The target was a DNA-binding transcriptional regulator of the ArsR family, from Paenibacillaceae.

Target sequence: MDNSDCRPRSSNLMQITREQAKLLESALRIKILNTLSEESRTSKQVADLLNKTPGNIHYHIQKLYDGGLLELVKTHAVGGVTEKYYRAKSTTFKQPDLPQFLFTRDTPMFDISTRLLLSEDQLEQFKHDFIALINKWEAMNTDTNGLEYGVSFQMGRVMDEDPGH

Starting nanobody, numbered sequentially along its chain: QVQLQESGGGLVQAGGSLRLSCAASGSTSSILAMDWDRQAPGKQRELVATIIIDGSTNYADSVKGRFTISRDNAKNTVYLQMNSLKPEDTAVYYCNAFIAITLGLLIYYWGQGTQVTVSS

The predicted pose of the binder on its target:
Amino acid sequence: MDNSDCRPRSSNLMQITREQAKLLESALRIKILNTLSEESRTSKQVADLLNKTPGNIHYHIQKLYDGGLLELVKTHAVGGVTEKYYRAKSTTFKQPDLPQFLFTRDTPMFDISTRLLLSEDQLEQFKHDFIALINKWEAMNTDTNGLEYGVSFQMGRVMDEDPGH
Amino acid sequence: QVQLQESGGGLVQAGGSLRLSCAASGSTSSILAMDWDRQAPGKQRELVATIIIDGSTNYADSVKGRFTISRDNAKNTVYLQMNSLKPEDTAVYYCNAFIAITLGLLIYYWGQGTQVTVSS
Repeated sequence: MDNSDCRPRSSNLMQITREQAKLLESALRIKILNTLSEESRTSKQVADLLNKTPGNIHYHIQKLYDGGLLELVKTHAVGGVTEKYYRAKSTTFKQPDLPQFLFTRDTPMFDISTRLLLSEDQLEQFKHDFIALINKWEAMNTDTNGLEYGVSFQMGRVMDEDPGH
Repeated sequence: QVQLQESGGGLVQAGGSLRLSCAASGSTSSILAMDWDRQAPGKQRELVATIIIDGSTNYADSVKGRFTISRDNAKNTVYLQMNSLKPEDTAVYYCNAFIAITLGLLIYYWGQGTQVTVSS
């Protein structure tokens, strides 16, 4: 049992509106939601985890809370100051539309294209390797002060150029 | 690794009914939601109905009250019951399986699509 399971929920997916989905168009807000997915935390605690100022994090937490993606779990009065503990309403959110990136200057930095001849087993291994690579980088939690880059990947059977040979 | 196979499309008169099926195979225990999307000629693909792992459902406004999504977990199959069909419902209907590795790493598997044509 994972220690992040100390607050059980019956569902790990919440369907969200298009307006709520706009809140997910920020890598920083996604990282904030990740820190709040299994445990409730104050804005200060989230800021410490992400190496950001408390004011910056408070702004984003307030947007997420007002947008209905966070719940207020508890409050503590500490020395005349109220500490608010937030948690994400779900561990995952599903928006109604497929995610799409808007790149600066309406263009990606680079594109990769290739054609692969793969057996069924090799196709499954390729997909597994690609997902593992992306997961490694996302889990690495690189510099939260870095620039945001969007990556999407599509793979499918291509049409045979010589169908009747 | 998830494979999806749609079936049940065809030609039907306005006011009629069809039932689409989407059979899922492979690593189906990781699926968090299944959708029906549709794409009419010259239009963008749009979400029609969703069923999530807790059994809750959601529908596009244009189909509410006419379409019903349901799931048979024993068969790993999702259905779309389409009633009171209109010519505007004519489209290729696609099944989609949604998996999230993390909040930011989302995977969508697509079926091949099945044609639904509603004659006036």

All structures and binding effects described here were computed, not measured.

The first variant made the binder replacements Ser56→Asp + Thr102→Arg. Ser56, in CDR2, had grazed target Gln15, while Thr102, in CDR3, had hydrogen-bonded to Glu138 on a target helix. Predicted binding improved, and this variant became the current lead. Arg102 formed a salt bridge with Glu138 and a hydrogen bond to target Asn135, whereas Asp56 stayed peripheral. The backbone of binder Leu103 also gained a hydrogen bond to target Asn34. The long, cationic arginine was the likelier contributor, although neither replacement was tested alone.

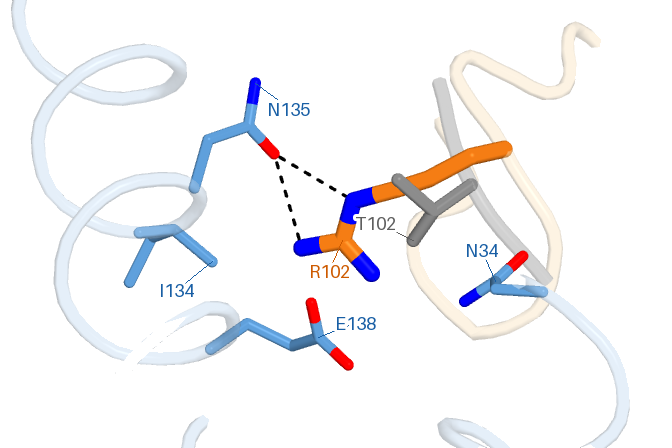
Thr102→Arg beside target Asn34, Asn135 and Glu138, with the old side chain gray, the new one orange and target residues blue. In every panel, a dashed line is a polar contact in that particular model; the text counts only contacts that most of the models share.

Thr50→Ile + Asn58→Ala altered CDR2, where Thr50 had rested against target Lys94 and Asn58 had brushed target Gln15. Predicted binding was greatly reduced. The complex could not be modelled reliably, so no contacts were available to explain the loss or assign it to either replacement.

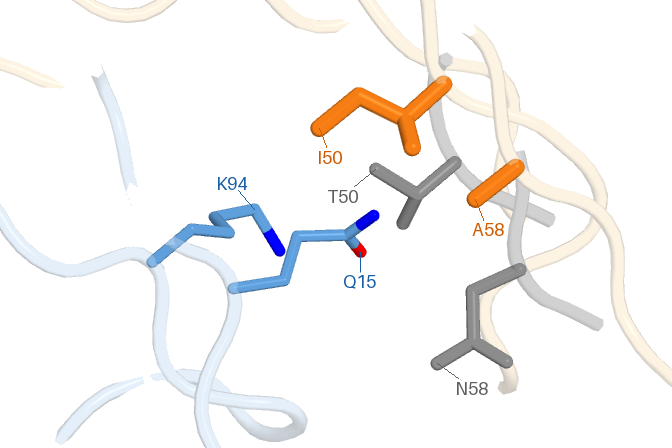
Thr50→Ile + Asn58→Ala with target Gln15 and Lys94.

Tyr109→Glu replaced a CDR3 residue that had hydrogen-bonded to target Lys127. Predicted binding was essentially unchanged, and the current lead kept its tyrosine. The glutamate formed a salt bridge with the same lysine. Charged groups are costly to strip of water, which may be why the ion pair offered no clear advantage.

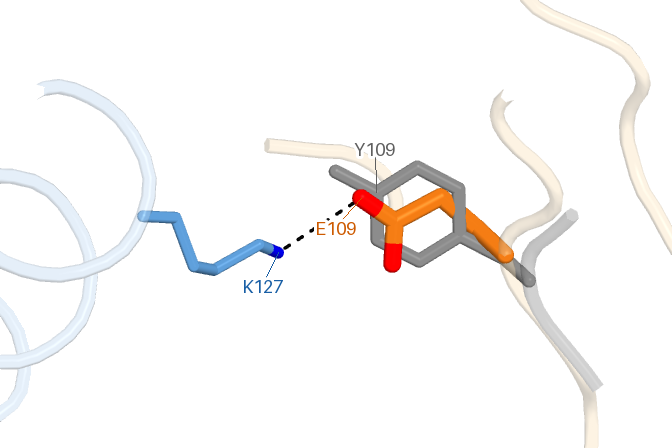
Tyr109→Glu next to target Lys127.

In CDR1, Leu32→Ser + Asp35→Tyr exchanged a leucine in marginal contact with target Leu13 and Thr92, and an aspartate salt-bridged to target Lys94. The pair sharply reduced predicted binding and left no dependable binding geometry. Replacing the lysine's charge partner with a bulky neutral ring was a plausible cause, though the serine may have contributed.

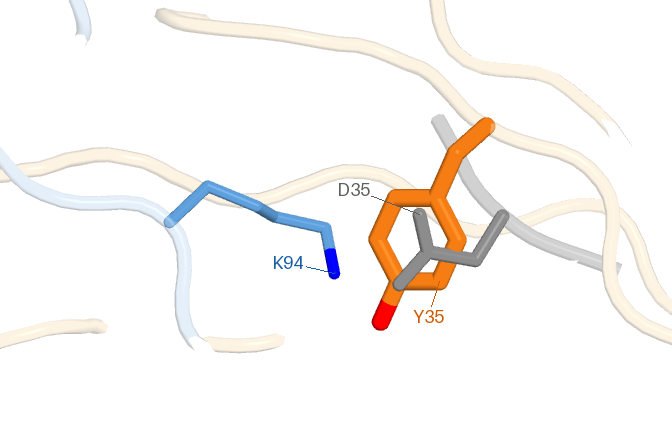
Asp35→Tyr with target Lys94.

Ile53→His + Leu105→Asp involved a CDR2 residue with no persistent target contact and a CDR3 leucine that lay against target Ile134. Predicted binding was much reduced, and the nanobody could not be placed with confidence. Suspicion fell mainly on Asp105, since a carboxylate is a poor partner for a hydrophobic patch on a helix.

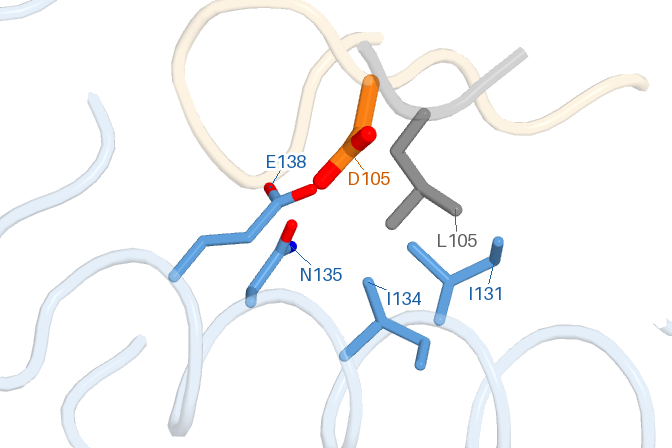
Leu105→Asp near target Ile131, Ile134, Asn135 and Glu138.

Tyr108→Phe removed the hydroxyl from a CDR3 ring that leaned on Pro99 in a target loop. This left predicted binding about the same, and the replacement was not kept. Phenylalanine preserved the proline contact, suggesting that the hydroxyl mattered little.

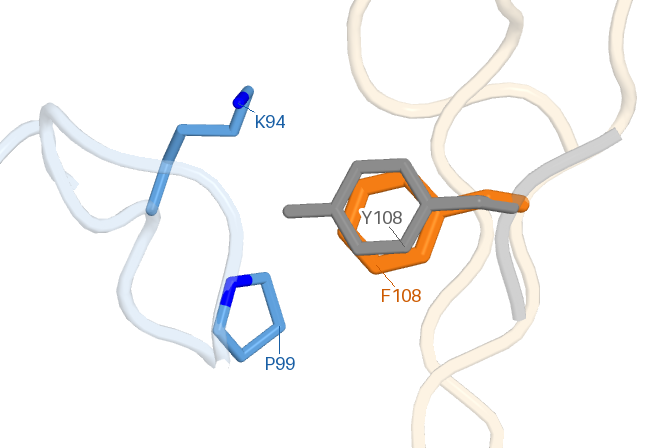
Tyr108→Phe with target Lys94 and Pro99.

Tyr108→Glu put an acidic side chain in place of the same ring on target Pro99. Here predicted binding was greatly reduced, with no trustworthy model of the complex. Read alongside the phenylalanine variant, the result suggested that this site favored a broad, nonpolar face against the proline, which glutamate could not supply.

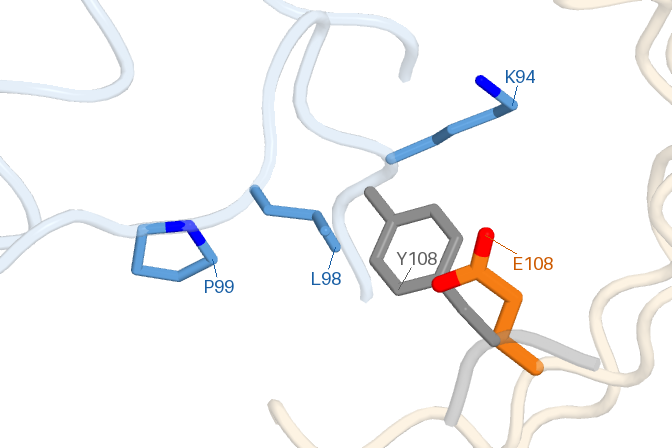
Tyr108→Glu with target Lys94, Leu98 and Pro99.

The next variant was Ala33→Ile + Leu106→Ile. Ala33, in CDR1, had sat against target Lys94, and Leu106, in CDR3, had just reached target Thr92. Predicted binding was reduced. Ile33 touched target Leu13 as well as Lys94, but binder Ile52 lost its contact with target Gln15, and Ile106 only skimmed target Phe93. Extra bulk at position 33 may have disturbed its neighbors, although the change at 106 could also have been responsible.

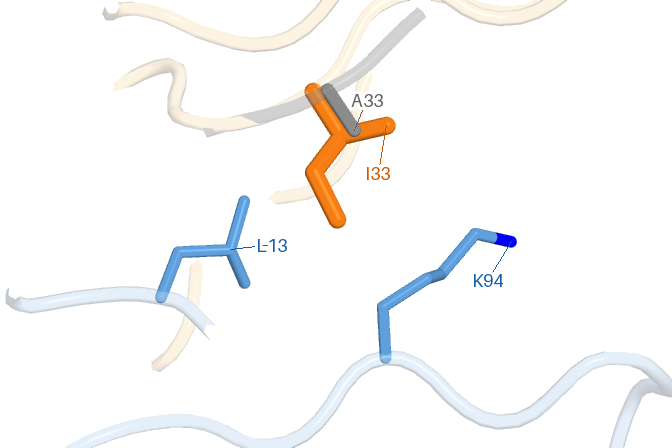
Ala33→Ile beside target Leu13 and Lys94.

Leu106→Tyr changed only the CDR3 leucine that lay at the edge of target Thr92. It improved predicted binding and was carried into the current lead. Tyr106 packed against Thr92 and hydrogen-bonded to the backbone of target Phe93. Tyrosine probably suited this strand because its ring could cover the threonine while its hydroxyl offered a partner to the main chain.

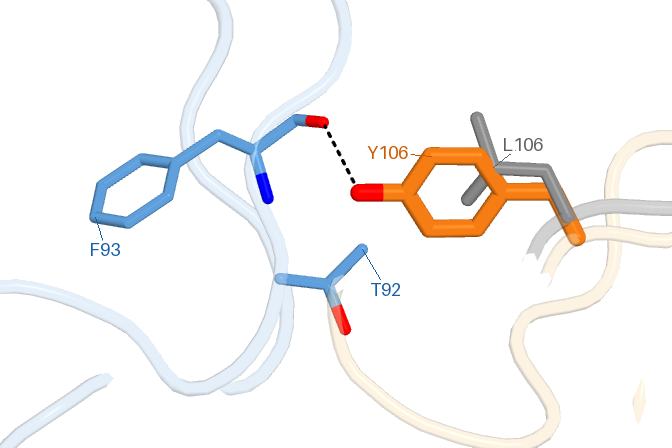
Leu106→Tyr with target Thr92 and Phe93.

Leu103→Ile + Gly104→Ala modified adjacent CDR3 residues. Leu103 had nestled among target Ile30, Leu33 and Phe93, with its backbone bonded to target Asn34, while Gly104 had scarcely met Ile30. Predicted binding improved, and both replacements joined the current lead. Ile103 kept the backbone bond and contacted target Leu33, Asn34, Thr91 and Phe93, while the methyl of Ala104 took over the contact with Ile30. Together they appeared to fill this largely hydrophobic site more fully, though their separate shares were unknown.

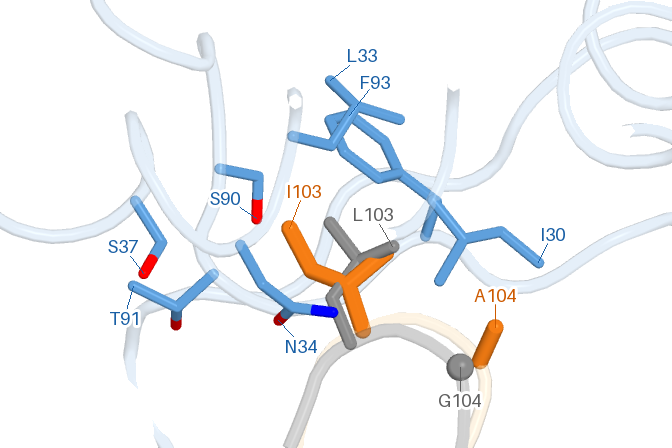
Leu103→Ile + Gly104→Ala among target Ile30, Leu33, Asn34, Thr91 and Phe93.

Phe98→Ser removed a CDR3 ring that had spanned target Leu13, Thr92 and Lys94. The result was reduced predicted binding. Serine made only a glancing contact with Lys94, and binder Tyr106 no longer lay against Thr92. New contacts elsewhere did not compensate, probably because the small polar residue left this strand surface poorly covered.

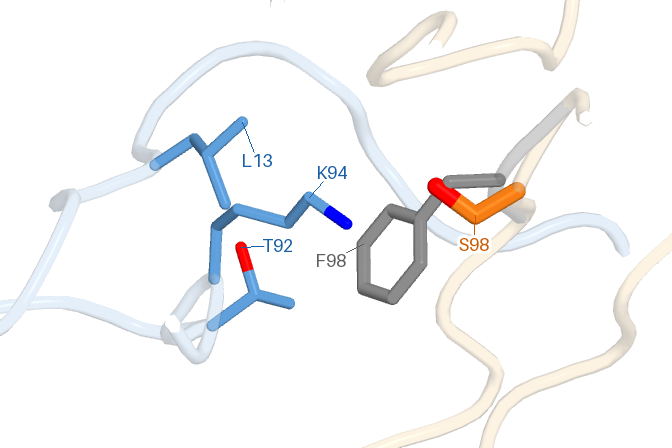
Phe98→Ser facing target Leu13, Thr92 and Lys94.

Ile53→Tyr + Ile103→Ser changed one binder isoleucine without a steady partner and another set among target Leu33, Asn34, Thr91 and Phe93. Predicted binding was reduced. Tyr53 reached target Asn12 and Leu13, hydrogen-bonding to the former, and Ser103 bonded to the backbone of Thr91 while still touching Phe93. The new polar contacts apparently did not repay the loss of packing on Leu33 and of the backbone bond to Asn34, although an effect of Tyr53 could not be excluded.

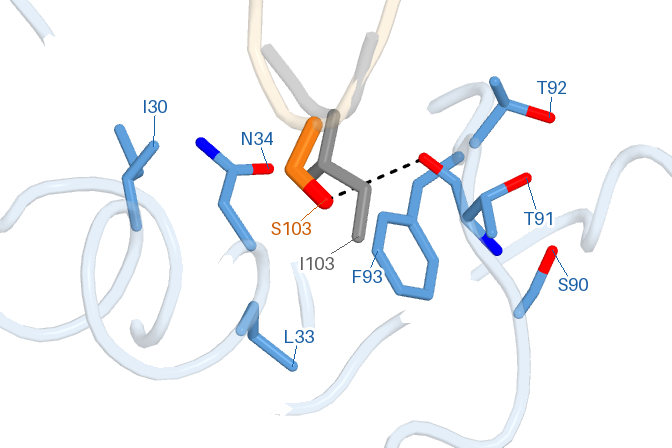
Ile103→Ser with target Leu33, Asn34, Thr91 and Phe93.

In Ile52→Leu + Ile99→Arg, the CDR2 residue Ile52 had contacted target Leu13 and Gln15, whereas Ile99 in CDR3 had no regular contact. No appreciable change in predicted binding followed, and neither replacement was retained. Leu52 kept only the Leu13 contact, and Arg99 came close to the like charge of target Lys127. Both changes looked unfavorable, so the contacts did not explain why they were tolerated.

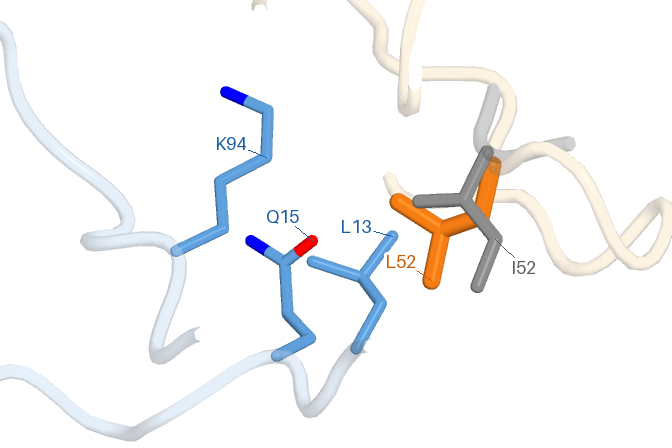
Ile52→Leu near target Leu13, Gln15 and Lys94.

Arg102→Asn + Ala104→Tyr revisited CDR3. Arg102 had lain against target Asn34 and Glu138 and bonded to Asn135, and Ala104 had touched target Ile30. Predicted binding was strongly reduced. Asn102 kept the Asn135 bond and Tyr104 reached Ile30 and Glu138, but binder Ile103 lost its backbone bond to Asn34 and its contact with target Phe93. The large ring may have displaced the loop, and removing the positive charge near Glu138 may have added to the cost.

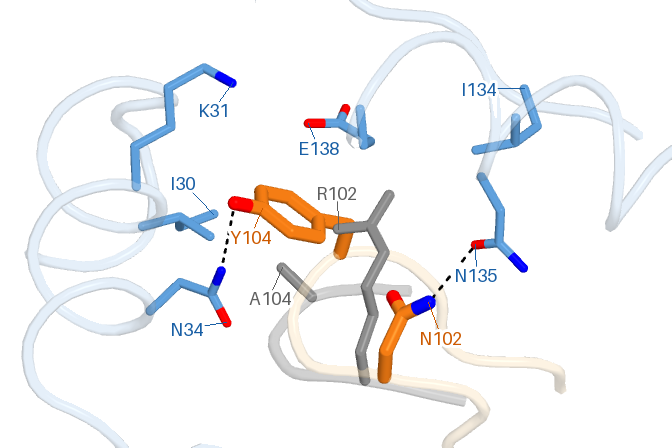
Arg102→Asn + Ala104→Tyr with target Ile30, Asn34, Asn135 and Glu138.

Ile99→Val + Tyr106→Arg shortened a binder residue with no lasting target contact and replaced the tyrosine that engaged target Thr92 and the Phe93 backbone. A large reduction in predicted binding resulted. Val99 remained uninvolved, while Arg106 gave up both strand interactions and lay against target Pro99. Binder Phe98 also parted from Thr92. Loss of the tyrosine's fit along the strand was the more likely explanation.

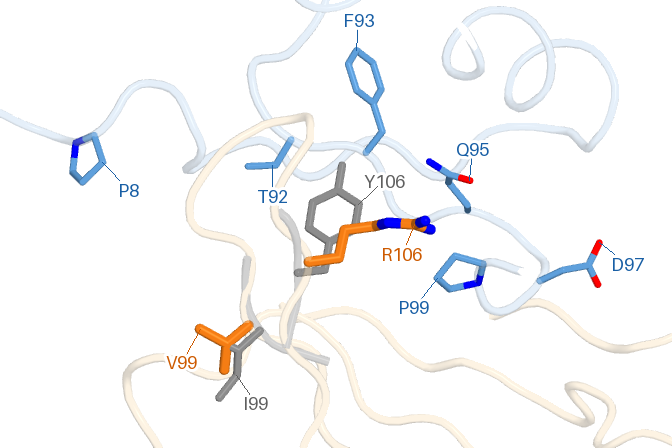
Ile99→Val + Tyr106→Arg with target Thr92, Phe93 and Pro99.

Phe98→Ile + Ile107→Trp redistributed bulk within CDR3. Phe98 had covered target Leu13, Thr92 and Lys94, and Ile107 had lightly touched target Lys127 and Ile131. Predicted binding was effectively unchanged, so the current lead stood. Ile98 retained only Lys94, whereas Trp107 spread over Lys127, Ile131 and target Phe153. A gain at one site may have offset a loss at the other, but neither replacement was tried separately.

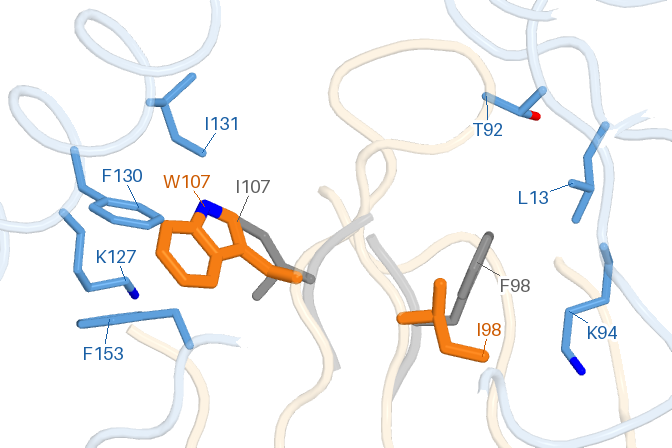
Phe98→Ile + Ile107→Trp with target Leu13, Thr92, Lys94, Lys127, Ile131 and Phe153.

Asp35→Arg + Ala100→Ile reversed the CDR1 charge paired with target Lys94 and enlarged a CDR3 residue resting on target Thr92. Predicted binding was greatly reduced. The nanobody shifted, with Arg35 pairing with target Asp97 and Ile100 staying on Thr92. Lys94 left binder Ala33 and Thr50 and formed salt bridges with binder Asp54 and Asp56. The charge reversal plausibly drove the lysine from its site, although the bulkier Ile100 may also have played a part.

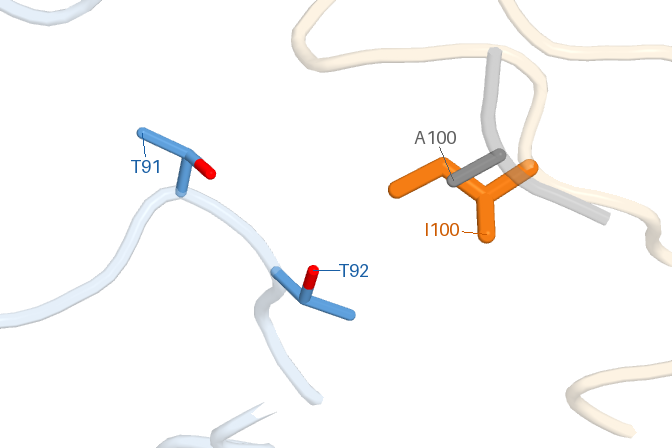
Ala100→Ile beside target Thr91 and Thr92.

Ile103→Leu + Tyr106→Glu restored leucine where the binder's isoleucine had met target Leu33, Asn34, Thr91 and Phe93, and replaced the tyrosine lying along target Thr92 and Phe93. This combination reduced predicted binding. Leu103 contacted target Ile30, Leu33 and Phe93 but lacked the backbone bond to Asn34, and Glu106 made only faint contact with Phe93. Because earlier leads had accommodated Leu103, the missing tyrosine probably accounted for at least part of the loss.

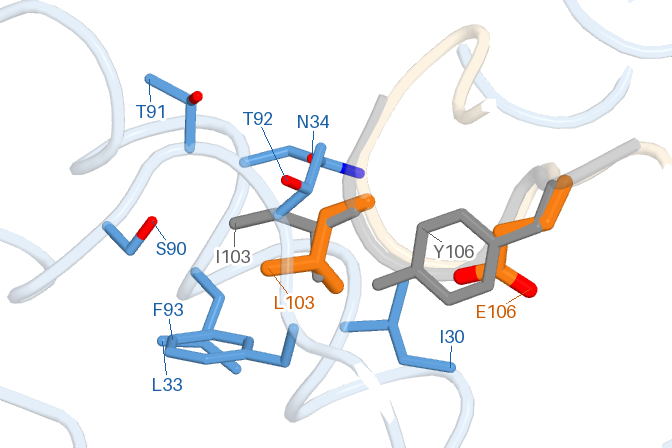
Ile103→Leu + Tyr106→Glu among target Ile30, Leu33, Asn34, Thr92 and Phe93.

The best design overall carried Ser56→Asp + Thr102→Arg + Leu103→Ile + Gly104→Ala + Leu106→Tyr. Its predicted binding was greatly improved over that of the starting nanobody, and its interface was modelled with moderate confidence.

Final sequence: QVQLQESGGGLVQAGGSLRLSCAASGSTSSILAMDWDRQAPGKQRELVATIIIDGDTNYADSVKGRFTISRDNAKNTVYLQMNSLKPEDTAVYYCNAFIAIRIALYIYYWGQGTQVTVSS

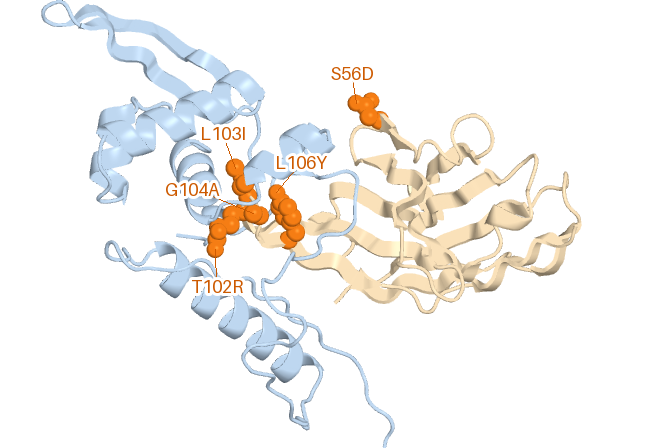
The whole final complex, with the target pale blue, the binder pale orange and side chains that differ from the start as orange spheres.

Against this target, the predictions favored a largely hydrophobic CDR3 with well-placed polar groups. The preferred binder had isoleucine at 103 against target Leu33 and Phe93, a small alanine at 104 against target Ile30, and leucine at 105 against target Ile134. Arginine at 102 suited target Asn135 and Glu138, although its salt bridge did not persist in every model. The clearest single gain was binder Tyr106, which combined packing on the target strand with a hydrogen bond to its backbone.

The predictions also favored a large hydrophobic side chain at binder position 98, an aromatic ring at 108 against target Pro99, and keeping binder Ala33, Asp35 and Thr50 around target Lys94. They argued directly against serine at 98 and glutamate at 108. Less directly, through paired replacements, they argued against losing the acid at 35, placing charges at 105 or 106, making 103 polar, or putting a large ring at 104. Additional hydrogen bonds and salt bridges brought no predicted benefit in variants that gave up this central packing.